# Side-chain swaps in a nanobody against a SiaC family protein

The target, a SiaC family regulatory phosphoprotein domain-containing protein from Cytophagales, or possibly one domain of it: MKSLIITQEKYTPYISFNTDTNIFDIAGESYSEDAFVFYQALLKWLSDYLKVNQRPITLNFRLLYFNTSSSQAIFHILEMLEDYAERENVDVQVNWYAKPNDSSMMEDGLYYQDNFDALSFNMQAL

The starting binder, a nanobody of 118 residues: QVQLVESGGGLVQAGGSLRLSCAASGSVSSIFFVGWYRQAPGKQRDFLAVISRKGNGAYADSVKGRFTISRDNAKNTAYLQMNSLKVEDTAVYYCAAKLGYDWDKYYWGQGTQVTVSS

A model of the two together, with the target as the first chain:
Amino acid sequence: MKSLIITQEKYTPYISFNTDTNIFDIAGESYSEDAFVFYQALLKWLSDYLKVNQRPITLNFRLLYFNTSSSQAIFHILEMLEDYAERENVDVQVNWYAKPNDSSMMEDGLYYQDNFDALSFNMQAL
Amino acid sequence: QVQLVESGGGLVQAGGSLRLSCAASGSVSSIFFVGWYRQAPGKQRDFLAVISRKGNGAYADSVKGRFTISRDNAKNTAYLQMNSLKVEDTAVYYCAAKLGYDWDKYYWGQGTQVTVSS
Repeated sequence: MKSLIITQEKYTPYISFNTDTNIFDIAGESYSEDAFVFYQALLKWLSDYLKVNQRPITLNFRLLYFNTSSSQAIFHILEMLEDYAERENVDVQVNWYAKPNDSSMMEDGLYYQDNFDALSFNMQAL
Repeated sequence: QVQLVESGGGLVQAGGSLRLSCAASGSVSSIFFVGWYRQAPGKQRDFLAVISRKGNGAYADSVKGRFTISRDNAKNTAYLQMNSLKVEDTAVYYCAAKLGYDWDKYYWGQGTQVTVSS
């Protein structure tokens, strides 16, 4: 299955889900009012990929900002990855990058970490 | 209405340790996050550490490895263990609490003075 590459635009982040390495990156800012439309293609791609993949996955979040609708999409991504980790009994690493003094981004990462016990969720410094 | 009271501040020599407490009272049904901040004279308030409901913590670079945040949900109290204190750690220390995921309001304590002498 081909890697998912989406170039960064004004309101949407850079996406690089590399199927050769299983290293997935989401980077930049995510504040589109139509976040559902942007993330729907990513969620469909991920759903299809997780049906045919059995290897460990690493997902890196390098977001400087995201809005509430993006937060819902991120929650769905993590739900799919947690189900995958449990179903395939494989390690799924999630690295949440935040600037050292960005308390809001840290709080967001800790919220997701609290909700996804089967993921290896790591808080990382930018 | 939630009230936060910091305690444990004081005078300490460089290299020493202090443990700050942040006790919450009032309508404390669900404190989701507790954070520690500090403000030195003439400076902006700095973020230090935050702890989630399940006890997962994150730290500012300036205090990582020296400070440890913890909480006791049964007592509605959070703690900041401060080790290897430096003169530049001298400040008023504030705790802040956030109820639920909606981040539109923090409850703040009145602060406790920490003074580190060389």

The site is mostly helical. It offers the acidic target residues E107 and D114, the hydrophobic surfaces of M106, L110 and Y111, and the polar S103 and Q113. Numbering runs sequentially along each chain, without an antibody scheme.

However plausible they seem, all structures and binding effects here are computed, not measured. Each trial makes one or more swaps in the parent, the best binder so far, and is compared with it.

## Trial 1: S52H and G57D

Problem: True or false: S52H with G57D weakens predicted binding.

Solution: True, and by a large margin, so the parent stays. In the parent's CDR2, S52 hydrogen-bonds to target D114 and G57 grazes target L110. The variant cannot be placed reliably on the target. Histidine may crowd the site, or aspartate may be repelled by its acids, but the two effects cannot be separated.

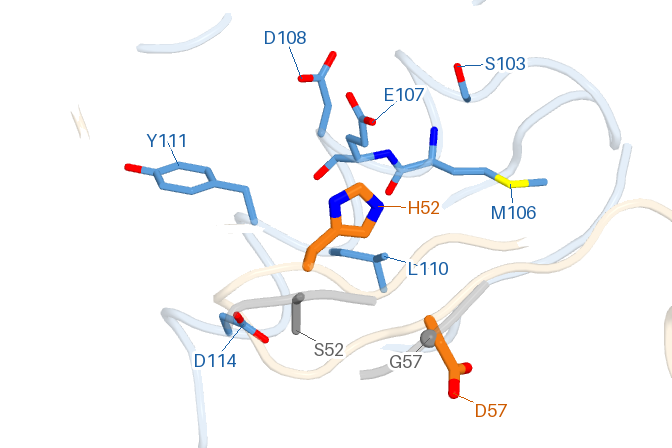
S52H and G57D laid onto the parent's pose near target L110 and D114, with old side chains gray, new ones orange and target residues blue. Each close-up shows one of several predicted models, with close polar atoms joined by dashes; the text goes by what most predictions agree on, which may be fewer bonds.

## Trial 2: V50F

Problem: Is V50F, in CDR2, good or bad for predicted binding?

Solution: Very bad, and the swap is dropped. V50 lightly touches target M106, E107 and L110, whereas the variant finds no dependable binding position. A phenyl ring probably needs more room than this central spot allows.

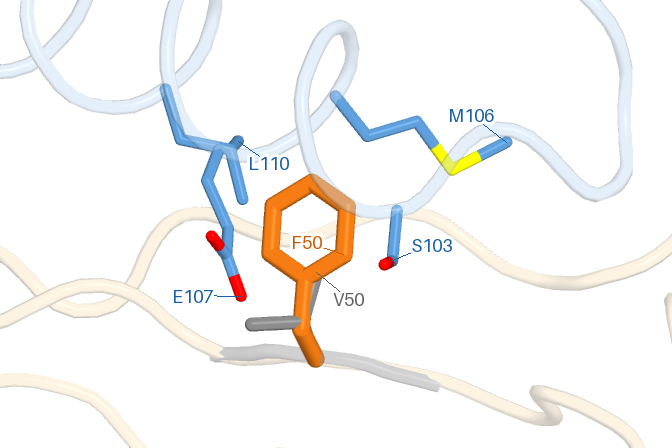
V50F laid onto the parent's pose beside target M106, E107 and L110.

## Trial 3: V28T and Y106R

Problem: In which direction do V28T and Y106R push predicted binding?

Solution: Upward, and this variant becomes the parent. Position 28 in CDR1 makes no lasting contact either way. In CDR3, the hydrogen bond from Y106 to target E107 becomes a salt bridge from R106, a natural pairing of charges. Binder F32 also gains contact with target D114, binder Y37 bonds to target S103, and binder W103 replaces Y101 against target Y111. Neither swap is tested alone, so the credit belongs to the pair.

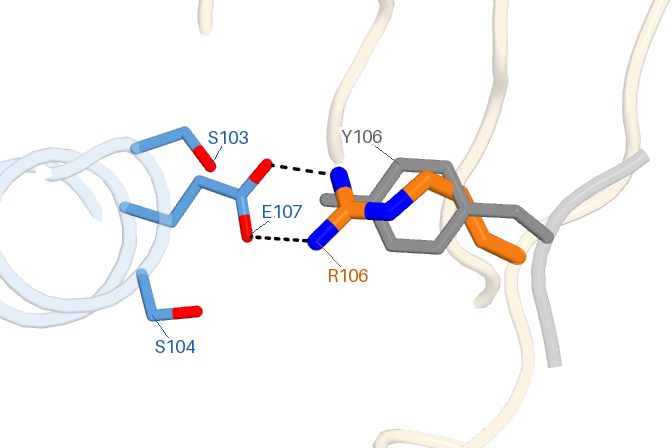
Y106R with target S103, S104 and E107.

## Trial 4: K54R and Y59S

Problem: Is it correct that K54R with Y59S, both in CDR2, outperforms the parent in predicted binding?

Solution: Incorrect; it falls far short and is discarded. R54 keeps the lysine's interactions, including backbone hydrogen bonding with target D114 and a salt bridge to target D117. S59, like Y59, only brushes target P100 and M106. These contacts do not explain the loss, and either swap could be responsible.

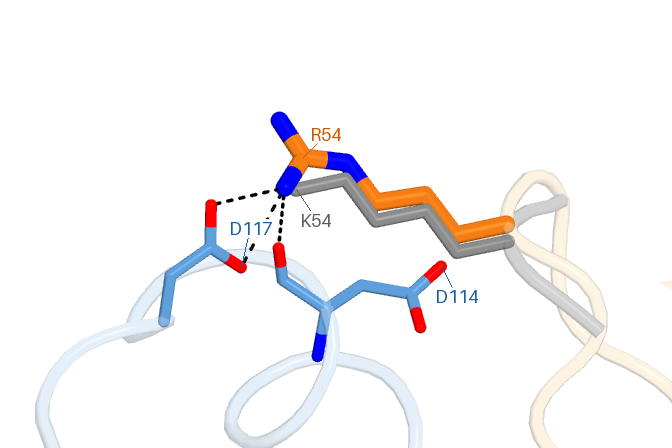
K54R with target D114 and D117.

## Trial 5: N56D

Problem: Is predicted binding preserved with N56D, in CDR2?

Solution: No, it is greatly reduced, and the parent stands. N56 rests against target Q113 and hydrogen-bonds to target D114; with D56, no convincing complex emerges. Aspartate is about the same size, but replaces a hydrogen-bond donor with a negative charge that likely repels D114.

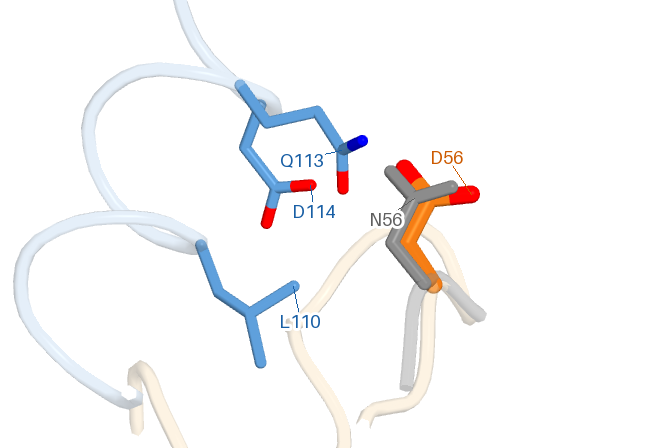
N56D with target L110, Q113 and D114.

## Trial 6: K54G

Problem: Summarise the predicted binding consequence of K54G.

Solution: Binding is enhanced, and G54 is carried forward. Glycine keeps a backbone hydrogen bond to target D114 but gives up the lysine's other contacts, including the salt bridge to target D117. Binder R53 also loses its backbone bond to D114. The contacts therefore do not account for the gain, though glycine may let the CDR2 turn adopt a more comfortable shape.

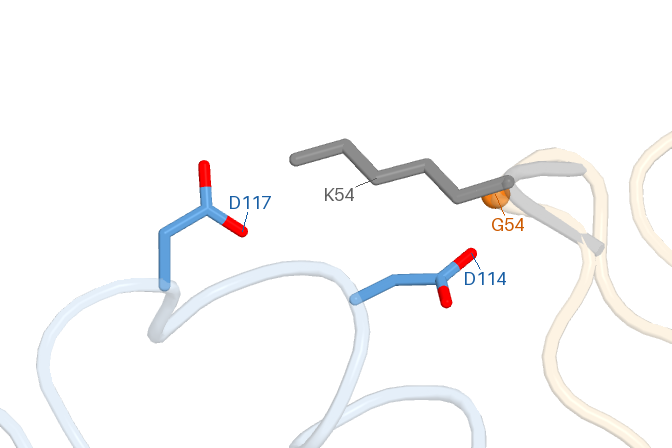
K54G with target D114 and D117.

## Trial 7: F32Y

Problem: True or false: F32Y, in CDR1, makes the nanobody a weaker predicted binder.

Solution: False, it becomes a stronger one and is the new parent. F32 lies against target Y111 and D114. Tyrosine keeps the ring on Y111 and adds a hydrogen bond to D114, which plausibly drives the gain. Meanwhile, binder K98 settles against target E107, and binder F33 loses contact with Y111.

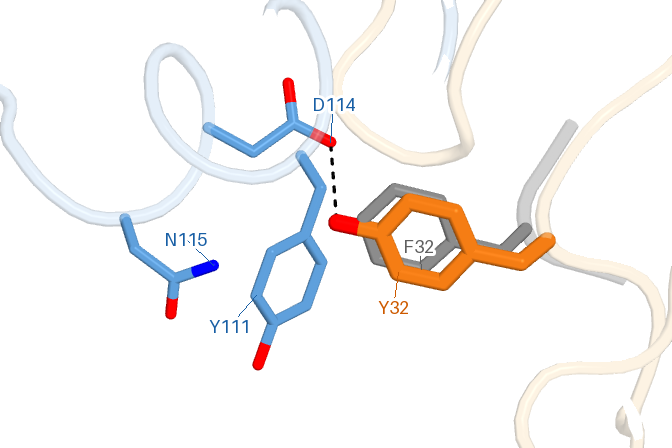
F32Y with target Y111, D114 and N115.

## Trial 8: N56Y

Problem: Is N56Y good or bad for predicted binding?

Solution: Neither, so N56 is retained. Tyrosine loses the hydrogen bond to target D114 but leans against both that residue and target Q113, while binder F33 shifts from target L110 to Y111. Packing may compensate for the missing bond. This tolerance suggests that the trouble with N56D is chiefly its charge.

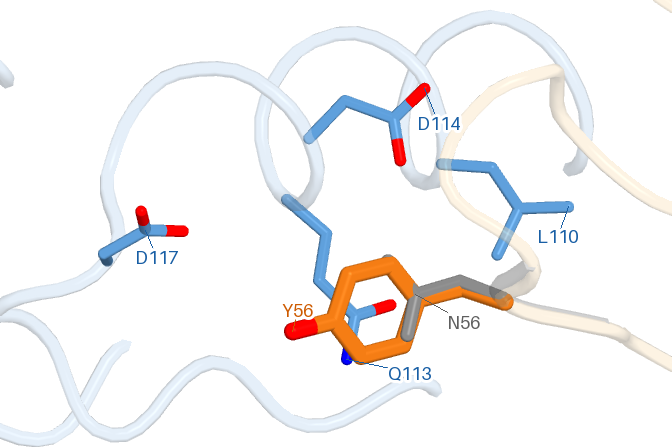
N56Y with target L110, Q113, D114 and D117.

## Trial 9: R106K

Problem: In which direction does R106K, in CDR3, push predicted binding?

Solution: Nowhere much, and the parent keeps R106. Arginine hydrogen-bonds to target S103 and forms a salt bridge with target E107, whereas lysine only skims S103. Binder Y37 loses its bond to S103 too. The contacts would suggest a loss, so these bonds may be dispensable, perhaps because a positive charge remains near E107.

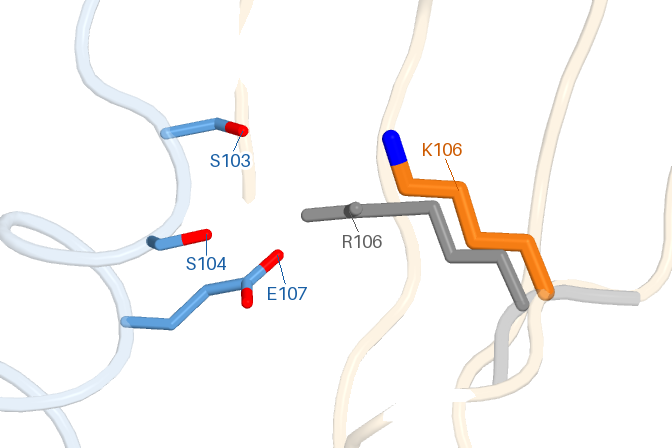
R106K with target S103, S104 and E107.

## Trial 10: S52A

Problem: Is it correct that S52A outperforms the parent in predicted binding?

Solution: Incorrect; it underperforms badly and is rejected. Removing the serine hydroxyl removes the hydrogen bond to target D114, leaving only faint contact with D114 and target L110. The bond from binder Y37 to target S103 also goes, but that happens with R106K at little cost. The bond from S52 is thus the likelier cause.

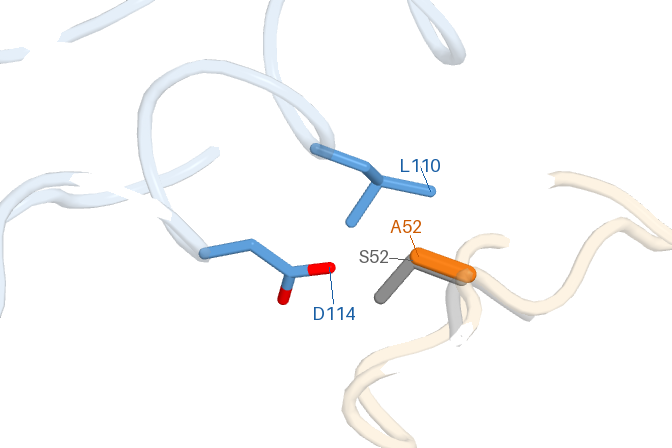
S52A with target L110 and D114.

## Trial 11: S52G and Y59F

Problem: Is predicted binding preserved when S52G is combined with Y59F?

Solution: No, it drops sharply, and neither swap is kept. G52 has no stable contact, and F59 remains at the fringe near target P100 and M106. Binder G54 loses its backbone bond to target D114, and binder N56 leaves target Q113. This fits the idea that S52 anchors CDR2, although Y59F may contribute.

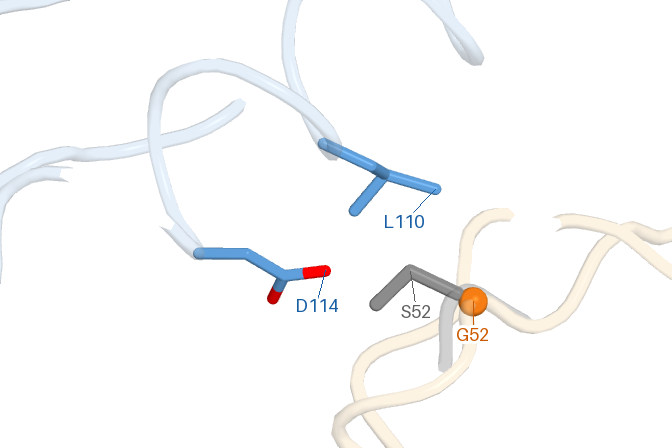
S52G with target L110 and D114.

## Trial 12: K98N

Problem: Summarise the predicted binding consequence of K98N, in CDR3.

Solution: Binding is reduced, so K98 stays. Lysine lies along target E107 and forms a salt bridge with it. The shorter, neutral asparagine hardly reaches E107, suggesting that this position benefits from length and positive charge.

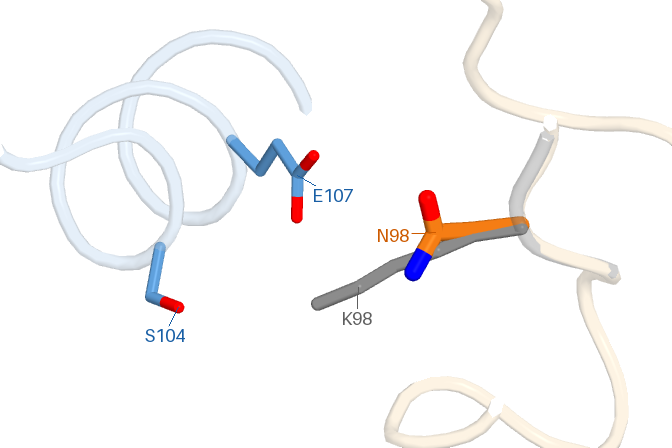
K98N with target S104 and E107.

## Trial 13: G57L

Problem: True or false: G57L, in CDR2, weakens predicted binding.

Solution: False; it barely shifts, and the parent is unchanged. Leucine, like glycine, makes only glancing contact with target L110. Binder Y32 and F33 gain some packing, while binder V50 loses contact with target E107. There appears to be room at position 57, with little reward for filling it.

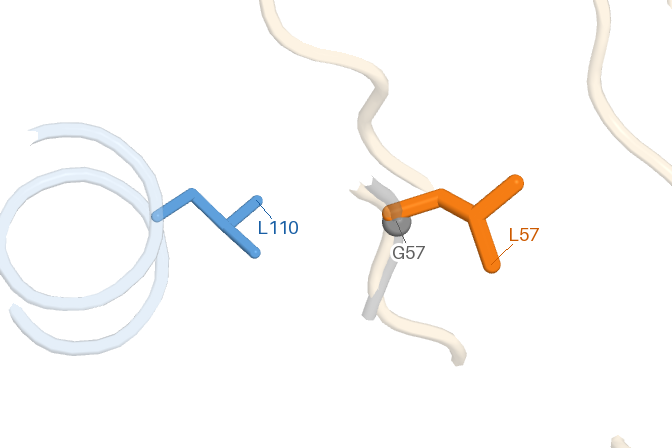
G57L with target L110.

## Trial 14: Y32F and F33E

Problem: Is Y32F with F33E, both in CDR1, good or bad for predicted binding?

Solution: Very bad, and the pair is set aside. No trustworthy pose is found. Y32F removes the hydroxyl that bonds to target D114, undoing trial 7. F33E puts an acid where a ring rests on target E107 and L110. Since earlier parents dock with F32, the glutamate is the stronger suspect, though it is not tested alone.

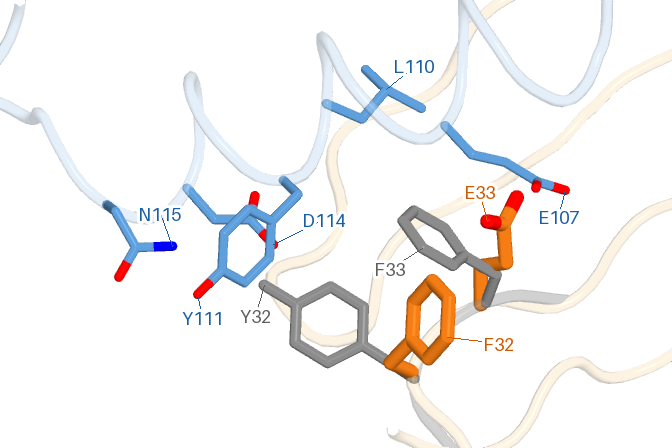
Y32F and F33E laid onto the parent's pose near target E107, L110, Y111 and D114.

## Trial 15: Y32H

Problem: In which direction does Y32H push predicted binding?

Solution: Steeply downward, so Y32 remains. Histidine still touches target Y111 but makes no hydrogen bond to target D114. Binder W103 loses contact with Y111, while binder F33 gains it. Phenylalanine also lacks that bond yet seems to cost less, so histidine's smaller, more polar ring may be a further handicap.

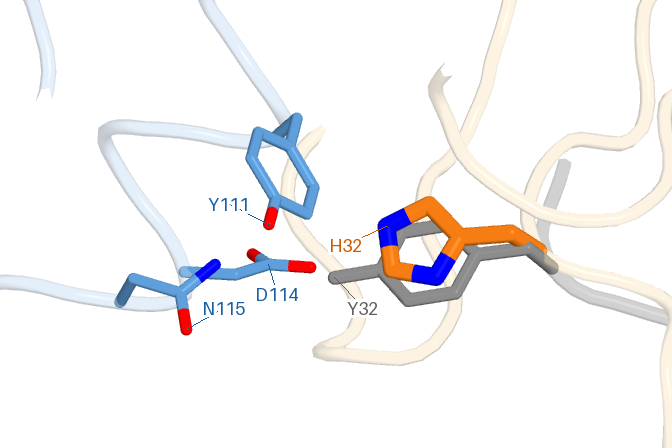
Y32H with target Y111, D114 and N115.

## Trial 16: F33V and A58D

Problem: Is it correct that F33V with A58D outperforms the parent in predicted binding?

Solution: Incorrect; it is far weaker and is not adopted. In CDR1, V33 still meets target E107, and in CDR2, D58 still meets target M106, but both lose target L110. Binder Y32 also loses its bond to target D114, and new contacts from binder Y37 and V50 do not compensate. Lost hydrophobic cover and a charge beside methionine are both plausible causes.

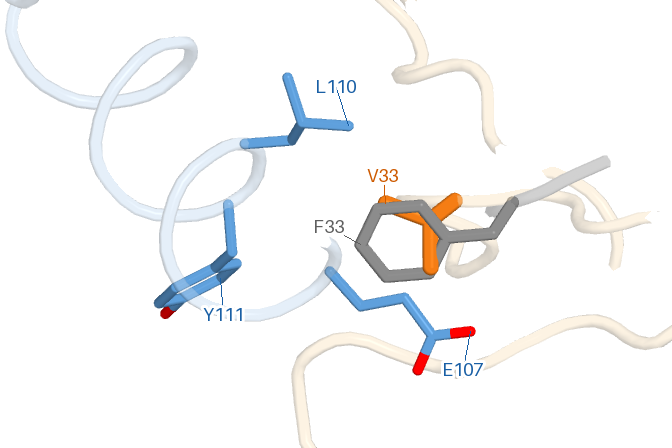
F33V with target E107, L110 and Y111.

## The resulting design

The best design comes from trial 7 and carries V28T, F32Y, K54G and Y106R. Its interface is modelled with confidence, and its predicted binding is far better than that of the start.

Its sequence: QVQLVESGGGLVQAGGSLRLSCAASGSTSSIYFVGWYRQAPGKQRDFLAVISRGGNGAYADSVKGRFTISRDNAKNTAYLQMNSLKVEDTAVYYCAAKLGYDWDKRYWGQGTQVTVSS

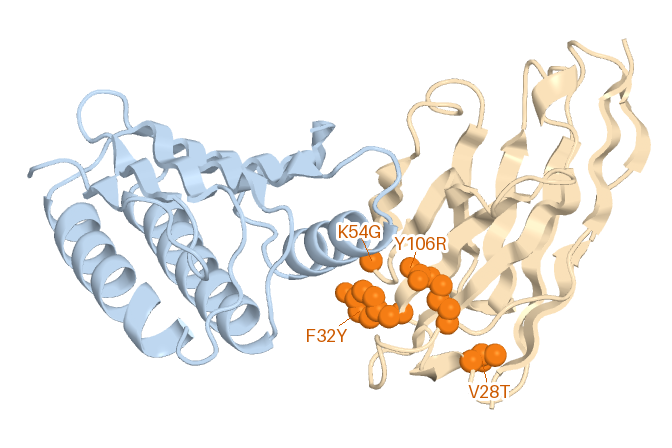
The whole final complex, with the target pale blue, the binder pale orange and side chains that differ from the start as orange spheres.

## What this target wants from a binder

The predictions favor neutral hydrogen-bond donors around target D114. Binder S52 and Y32 matter most clearly, with Y32 also laying its ring against target Y111 beside binder W103. Position 54 does best as glycine, bonding through its backbone, and position 56 accepts asparagine or tyrosine.

Near target E107, the predictions favor positive charge: lysine at binder position 98, and arginine or lysine at 106. Across target M106 and L110, the best model uses the hydrophobic binder residues F33, F47 and A58, with the compact V50 against E107. Binder position 57 tolerates glycine or leucine.

The predictions argue against a bulky ring at binder position 50, histidine at 32 and loss of the hydroxyl at 52. They also disfavor new acids facing this acidic site, directly at position 56 and only through paired swaps at 33, 57 and 58.